# Fitting a minibinder to a DUF6504 family protein

The binder covers a stretch of strand and an adjoining loop on a DUF6504 family protein from Alicyclobacillus. The strand offers backbone groups for hydrogen bonding among charged and hydrophobic side chains, while the loop carries two tryptophans.

Target sequence: MSRIVRRPVAVYRWNGDEPQVFSDRDTQHTVVEVLDRWVEMGNWWQGEGERQMIRVWTNLNALLELELEGGQWYIYKAWD

Starting binder: SAALRAAVEAIHADHMARFQALAKLARAGRYDEAFSRALRDLDRENRRNLALVADLHRRTGSRFYRNQERSVKHLQEHIDLMKDFVGLN

In silico complex, binder last:
Amino acid sequence: MSRIVRRPVAVYRWNGDEPQVFSDRDTQHTVVEVLDRWVEMGNWWQGEGERQMIRVWTNLNALLELELEGGQWYIYKAWD
Amino acid sequence: SAALRAAVEAIHADHMARFQALAKLARAGRYDEAFSRALRDLDRENRRNLALVADLHRRTGSRFYRNQERSVKHLQEHIDLMKDFVGLN
């Protein structure tokens, strides 16, 4: 089951330009594997640009999609 | 091959840049005949690119081409939305 979340994350460690260790509220994740990378177009009618997307497995057995928009990483989608 | 993957990425980067330029014009209400031609050209080229990357994904089973297909398909959805937005059938 997936949910749209759209919460900003705090990134503590980087792998190149991508998050390696980040927190979502009180929960800290370490990326174990980047499963997919792709690009989306944002809401261009509102002036949004492209979004960089990654799908990751974390050390907490979480499957998350992260998005980069406007220099900020967000959790875009999570699966239970 | 690395050369083919780089070429596929470059095509999509070009299409994204062209789409964003058209998006600026569309938001400003500036869609003349040149705009319509550019949008039709992009629509045709992106549909061709979608067919190409989908075929490469099917033939190779590659995660890279699966992700490219996802990106190209997503752009096609936005091209279709823009066509509706500006009334280009």
């Amino acid at each position: 089951m997936s949910r749209i979340v759209r919460r900003p994350v705090a990134v503590y460690r980087w792998n190149g330009d991508e998050p390696q260790v980040f927190s979502d509220r009180d929960t800290q994740h370490t990326v174990v594997e980047v499963l997919d990378r792709w690009v989306e177009m944002g809401n261009w009618w509102q002036g949004e640009g492209e979004r960089q997307m990654i799908r990751v497995w974390t050390n907490l057995n979480a499957l998350l999609e992260l998005e980069l928009e406007g220099g900020q990483w967000y959790i875009y989608k999570a699966w239970d | 091959s690395a050369a083919l993957r780089a070429a596929v990425e470059a095509i999509h980067a070009d299409h994204m840049a062209r789409f964003q330029a058209l998006a600026k014009l569309a938001r400003a209400g500036r869609y003349d005949e040149a705009f319509s031609r550019a949008l039709r050209d992009l629509d045709r080229e992106n549909r061709r690119n979608l067919a190409l990357v989908a075929d490469l994904h099917r033939r190779t089973g590659s995660r890279f081409y699966r992700n490219q297909e996802r990106s190209v398909k997503h752009l096609q959805e936005h091209i279709d939305l823009m066509k509706d937005f500006v009334g280009l059938n």

The binder meets this surface with its first and third helices. Below, target residues are always labelled as such, and all others belong to the binder. Each design is made from the current lead, the best so far, and compared with it. None of these binders has been made or tested, so all structures and binding effects are predictions.

## The strand and its surroundings

Q: Do Q20R, R70A and L81Y together favour or disfavour complex formation?

A: They are predicted to disfavour it strongly. In the current lead, Q20 rests on target M41, R70 lies against target W38, and L81 grazes target W44 and W45. The variant cannot be placed reliably, so its contacts are unknown, and no single swap can be blamed.

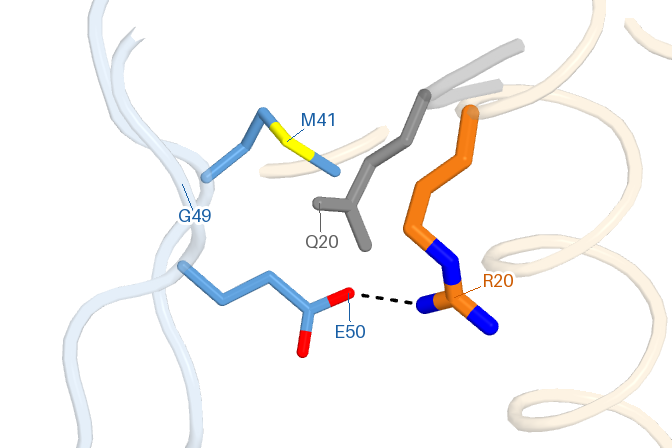
Q20R near target M41, G49 and E50, with the old side chain gray, the new one orange and target residues blue. Each close-up shows one of several predicted models, with close polar atoms joined by dashes; the text follows the consensus of the predictions, so the two can differ.

Q: Can the R70D variant out-bind the current lead?

A: No, it is predicted to fall far short. R70, on helix 3, sits near the like charge of target R55, so an acid might seem attractive, yet no dependable binding arrangement emerges. Aspartate may cover target W38 poorly or be repelled by target D36.

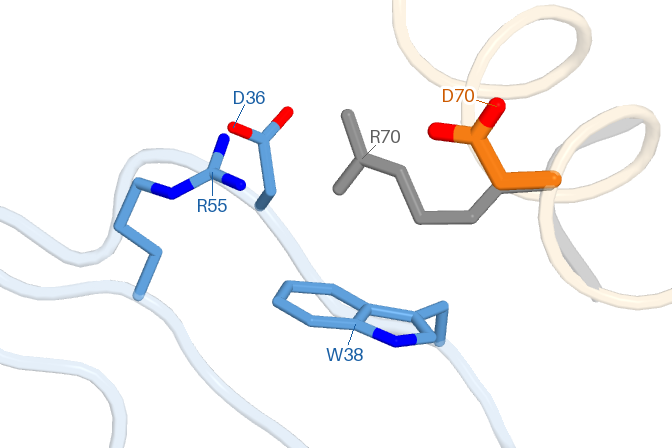
R70D, overlaid on the earlier design's pose, with target D36, W38 and R55.

Q: How does R66Q compare with the current lead?

A: It is expected to underperform badly. R66, on helix 3, forms a salt bridge with target D36, whereas neutral glutamine finds no lasting contact. Leaving that acid without a positive partner is the likely cost.

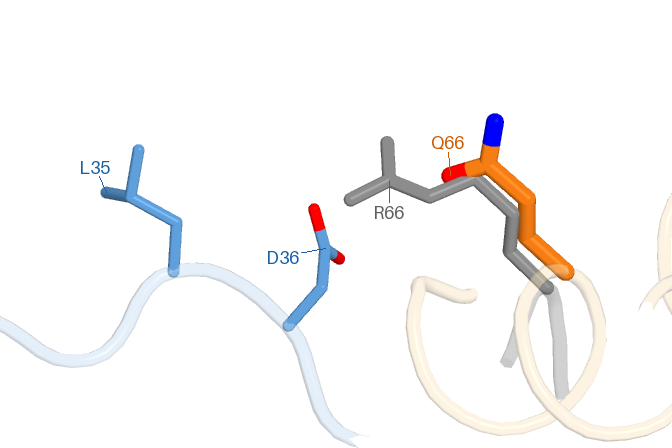
R66Q beside target L35 and D36.

Q: Does combining F19L, R63E and L81V weaken binding?

A: Yes, predicted binding drops sharply. In the current lead, R63 pairs with target E33 and hydrogen-bonds to the backbone of target L35, F19 lies against target M41 and W44, and L81 skims the loop. The variant's placement is uncertain. Glutamate could repel target E33, but the two smaller hydrophobic side chains may also contribute.

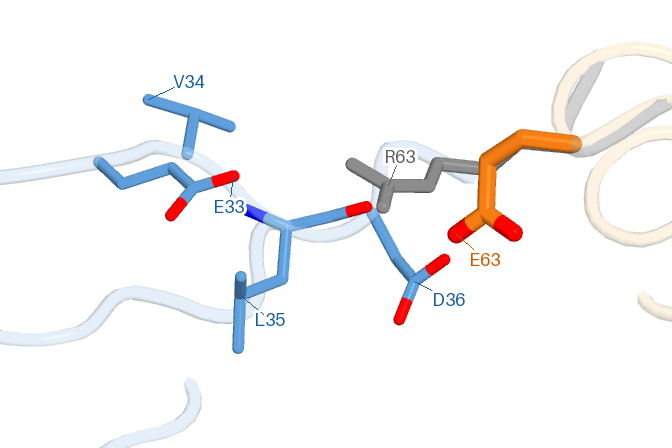
R63E, overlaid on the earlier design's pose, with target E33, V34, L35 and D36.

Q: What consequence do R63Y, M82K and F85L have for binding?

A: Modelled binding becomes much weaker. These helix 3 swaps remove the charge facing target E33 and alter two hydrophobic contacts with target W44, making one side chain charged and the other smaller. No trustworthy complex emerges, and their effects cannot be separated.

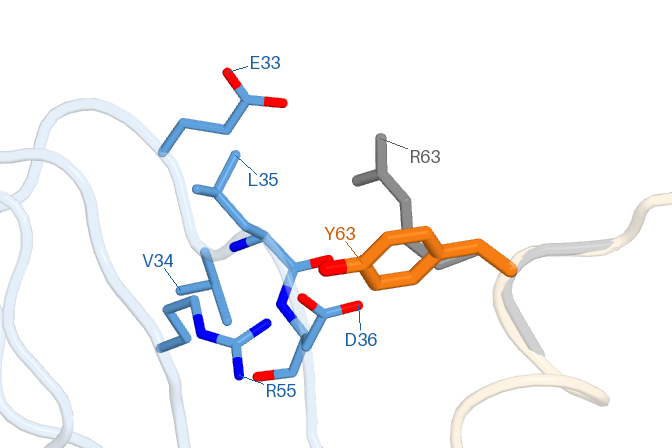
R63Y, overlaid on the earlier design's pose, with target E33, L35, D36 and R55.

## The tryptophan loop and the nearby backbone

Q: Is complex formation favoured or disfavoured by A23D?

A: It is heavily disfavoured in the prediction. A23, on helix 1, sets its methyl group against target W44. The variant has no reliable placement, plausibly because a carboxylate pressed against this ring would shed water without gaining a charged partner.

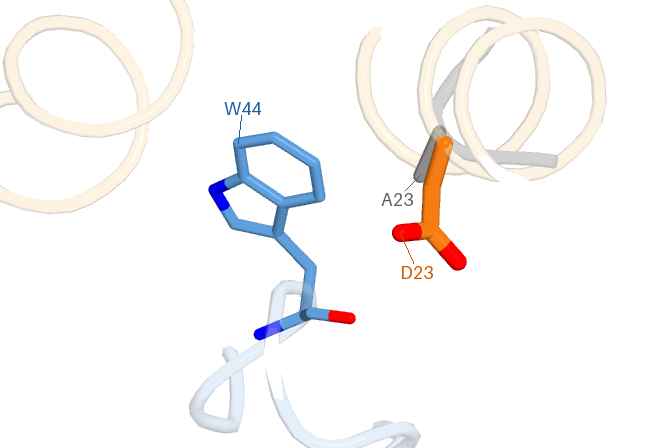
A23D beside target W44.

Q: Can the F85A variant bind more tightly than the current lead?

A: No, its computed binding falls short. F85, on helix 3, leans on target W44, which alanine scarcely reaches. Lost hydrophobic contact probably explains the setback, which is milder than the preceding ones.

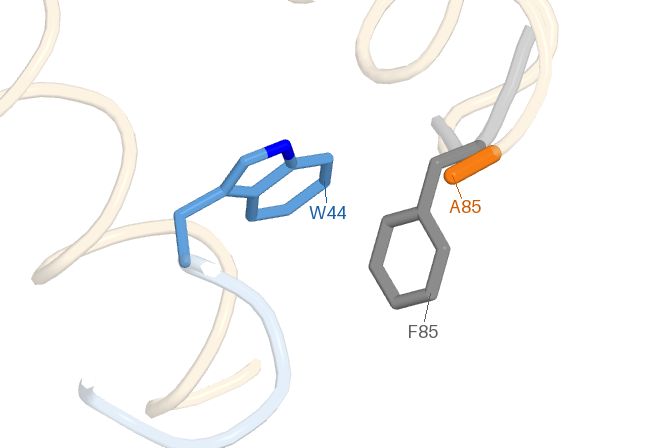
F85A beside target W44.

Q: How does S71K fare against the current lead?

A: It is predicted to do far worse. S71, on helix 3, hydrogen-bonds to the backbone of target V39, implying a close approach to the strand. Lysine is probably too long for that gap, although the modelled complex is too uncertain to show it.

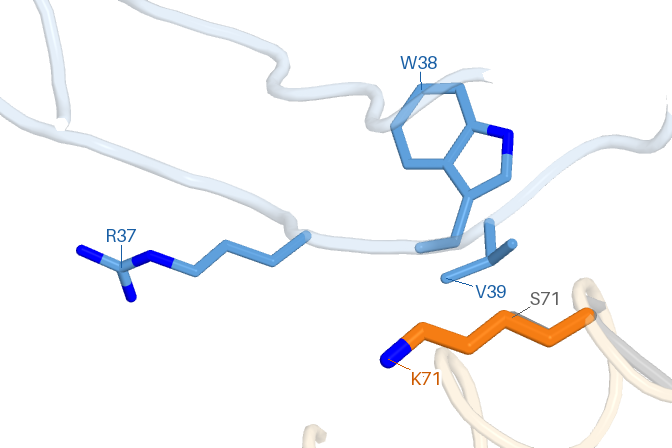
S71K, overlaid on the earlier design's pose, with target R37, W38 and V39.

Q: Does A23Y weaken binding?

A: Yes, it is expected to weaken it greatly. Tyrosine could in principle extend alanine's contact with target W44, but the variant finds no convincing fit. Taken with A23D, this suggests that position 23 has little room to spare.

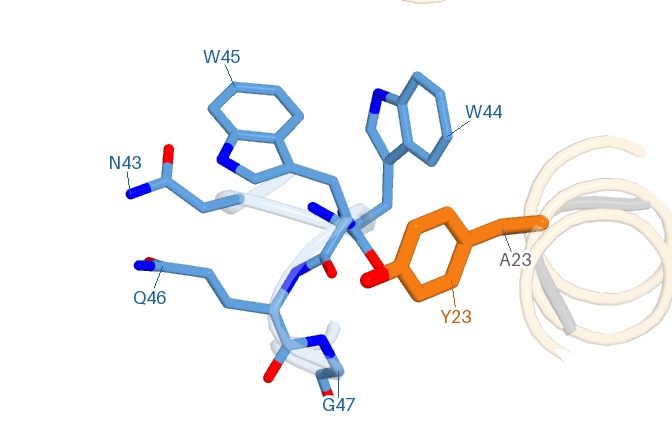
A23Y, overlaid on the earlier design's pose, with the target loop from N43 to G47.

Q: What does F19Y do to binding?

A: Predicted binding becomes much weaker. F19, on helix 1, touches both target M41 and W44, and adding just a hydroxyl leaves the binder without a dependable placement. That polar group may crowd this hydrophobic spot or lack a hydrogen-bond partner. The starting design remains the current lead.

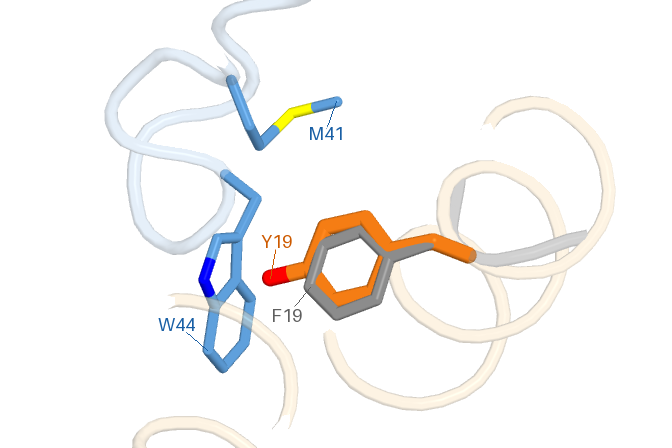
F19Y, overlaid on the earlier design's pose, with target M41 and W44.

## The middle of the strand

Q: Do H12F, K24R and R70T together favour or disfavour complex formation?

A: They are predicted to favour it, and all three are carried forward. On helix 1, H12 has no stable contact, whereas F12 reaches target V39. Position 24 makes no lasting contact with either side chain. T70 keeps the packing against target W38 without placing a positive charge near target R55, and unlike aspartate it is neutral and offers a methyl group. Added hydrophobic contact and reduced repulsion may both help, but neither is isolated here.

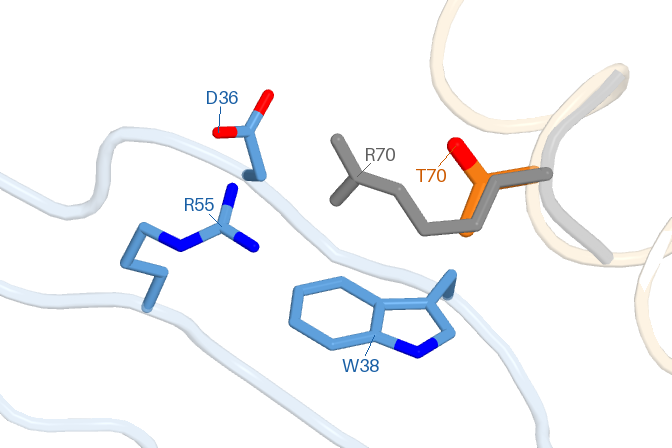
R70T with target D36, W38 and R55.

Q: Can the H74N variant out-bind the current lead?

A: Yes, it is predicted to, and it becomes the current lead. On helix 3, asparagine keeps histidine's contact with target E40 and its hydrogen bond to the backbone of target M41, while giving up packing against that methionine. The smaller amide may make the bond more comfortably, but the contacts alone do not explain the gain.

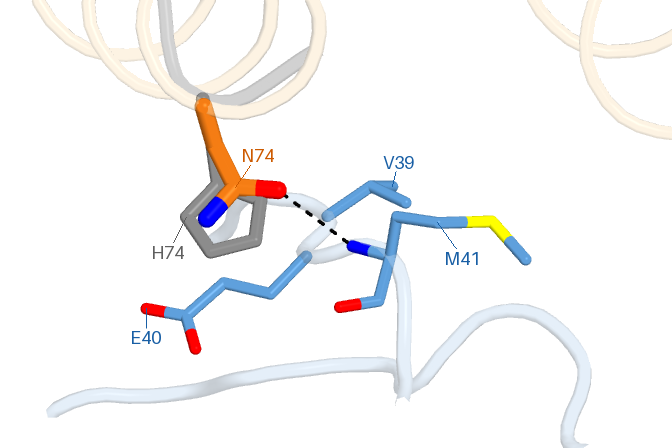
H74N with target V39, E40 and M41.

## Across the loop and strand

Q: How does a design with F19L, A23S and R27K compare with the current lead?

A: It is expected to underperform by a wide margin. L19 keeps target M41 but loses target W44, which S23 still touches. R27 lies against target W44, W45 and G47, whereas K27 only brushes the loop. Over on helix 3, H78 also loses its hydrogen bond to target W44. Together, these helix 1 swaps appear to loosen the enclosure around that tryptophan.

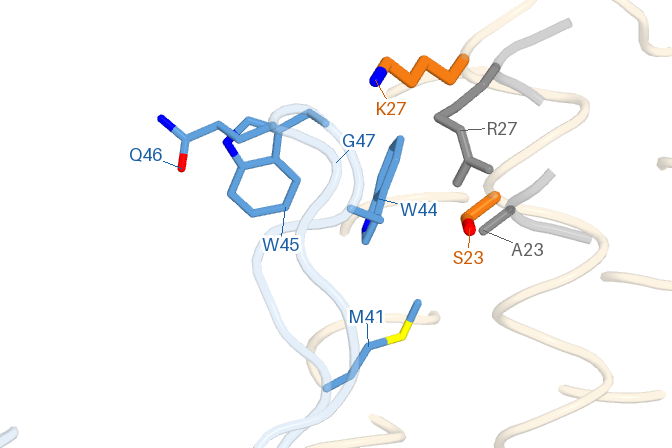
R27K and A23S with target M41, W44, W45, Q46 and G47.

Q: Does R66H weaken binding?

A: No, predicted binding looks about the same, and the current lead stays. Histidine loses the salt bridge to target D36, but R63 takes it over while giving up its packing against target L35. That compensation may explain the contrast with R66Q, though the two swaps are made in different backgrounds.

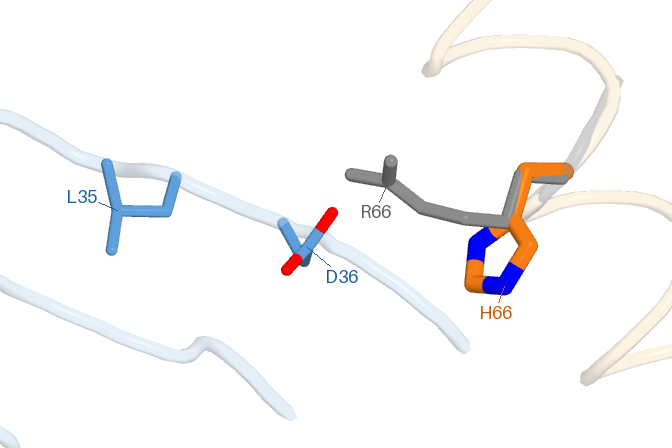
R66H beside target L35 and D36.

Q: What consequence does A26V have for binding?

A: Essentially none is predicted, so the swap is not kept. On helix 1, valine settles against target W44, which alanine only grazes, but F85 loses its own contact with that ring. The gain and loss seem to cancel.

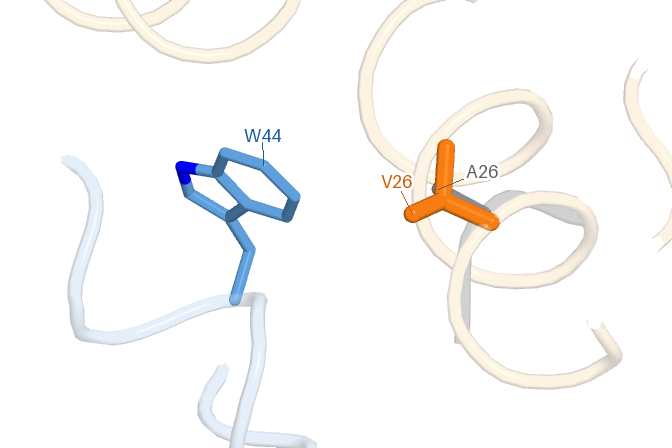
A26V beside target W44.

Q: Is complex formation favoured or disfavoured by S71A?

A: It is predicted to be disfavoured, so serine stays. Alanine cannot make the side-chain hydrogen bond to the backbone of target V39 and only skims target W38 and V39. Alongside S71K, this suggests that both small size and the hydroxyl matter.

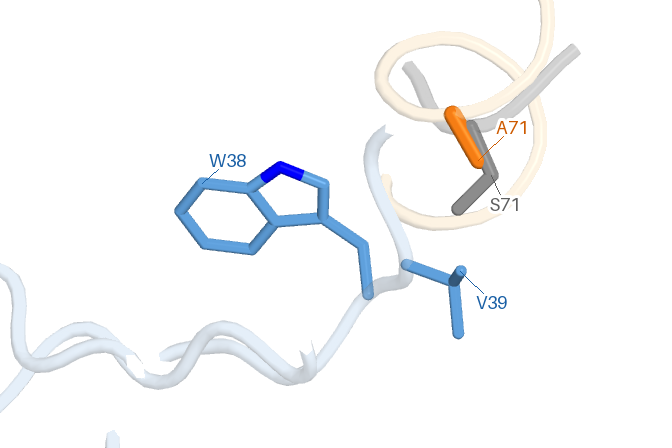
S71A beside target W38 and V39.

## The whole interface

The best design carries H12F, K24R, R70T and H74N, and is predicted to bind far better than the start, with a confidently modelled interface.

Final binder: SAALRAAVEAIFADHMARFQALARLARAGRYDEAFSRALRDLDRENRRNLALVADLHRRTGSRFYRNQETSVKNLQEHIDLMKDFVGLN

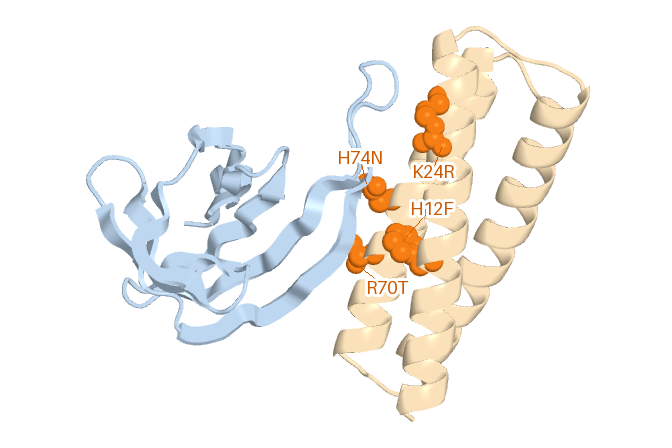
The final complex, with the target pale blue, the binder pale orange and side chains that differ from the start as orange spheres.

Around target M41 and W44, the predictions favour a snug, largely hydrophobic enclosure: phenylalanine at 19 and 85 and a small alanine at 23. R27, H78, L81 and M82 complete it, though their individual contributions are untested. Avoid charge or bulk at 23, an added hydroxyl at 19, and trimming 85 to alanine.

Along the strand, they favour compact side chains that hydrogen-bond to the target backbone, with serine at 71 and asparagine at 74. Hydrophobic F12 against target V39 and neutral T70 against target W38 are favoured as part of a group that includes R24. Target D36 appears to need a positive partner, supplied by arginine at 66 or 63. Avoid leaving that acid unpaired, placing aspartate at 70, or giving position 71 a side chain that is long or cannot hydrogen-bond.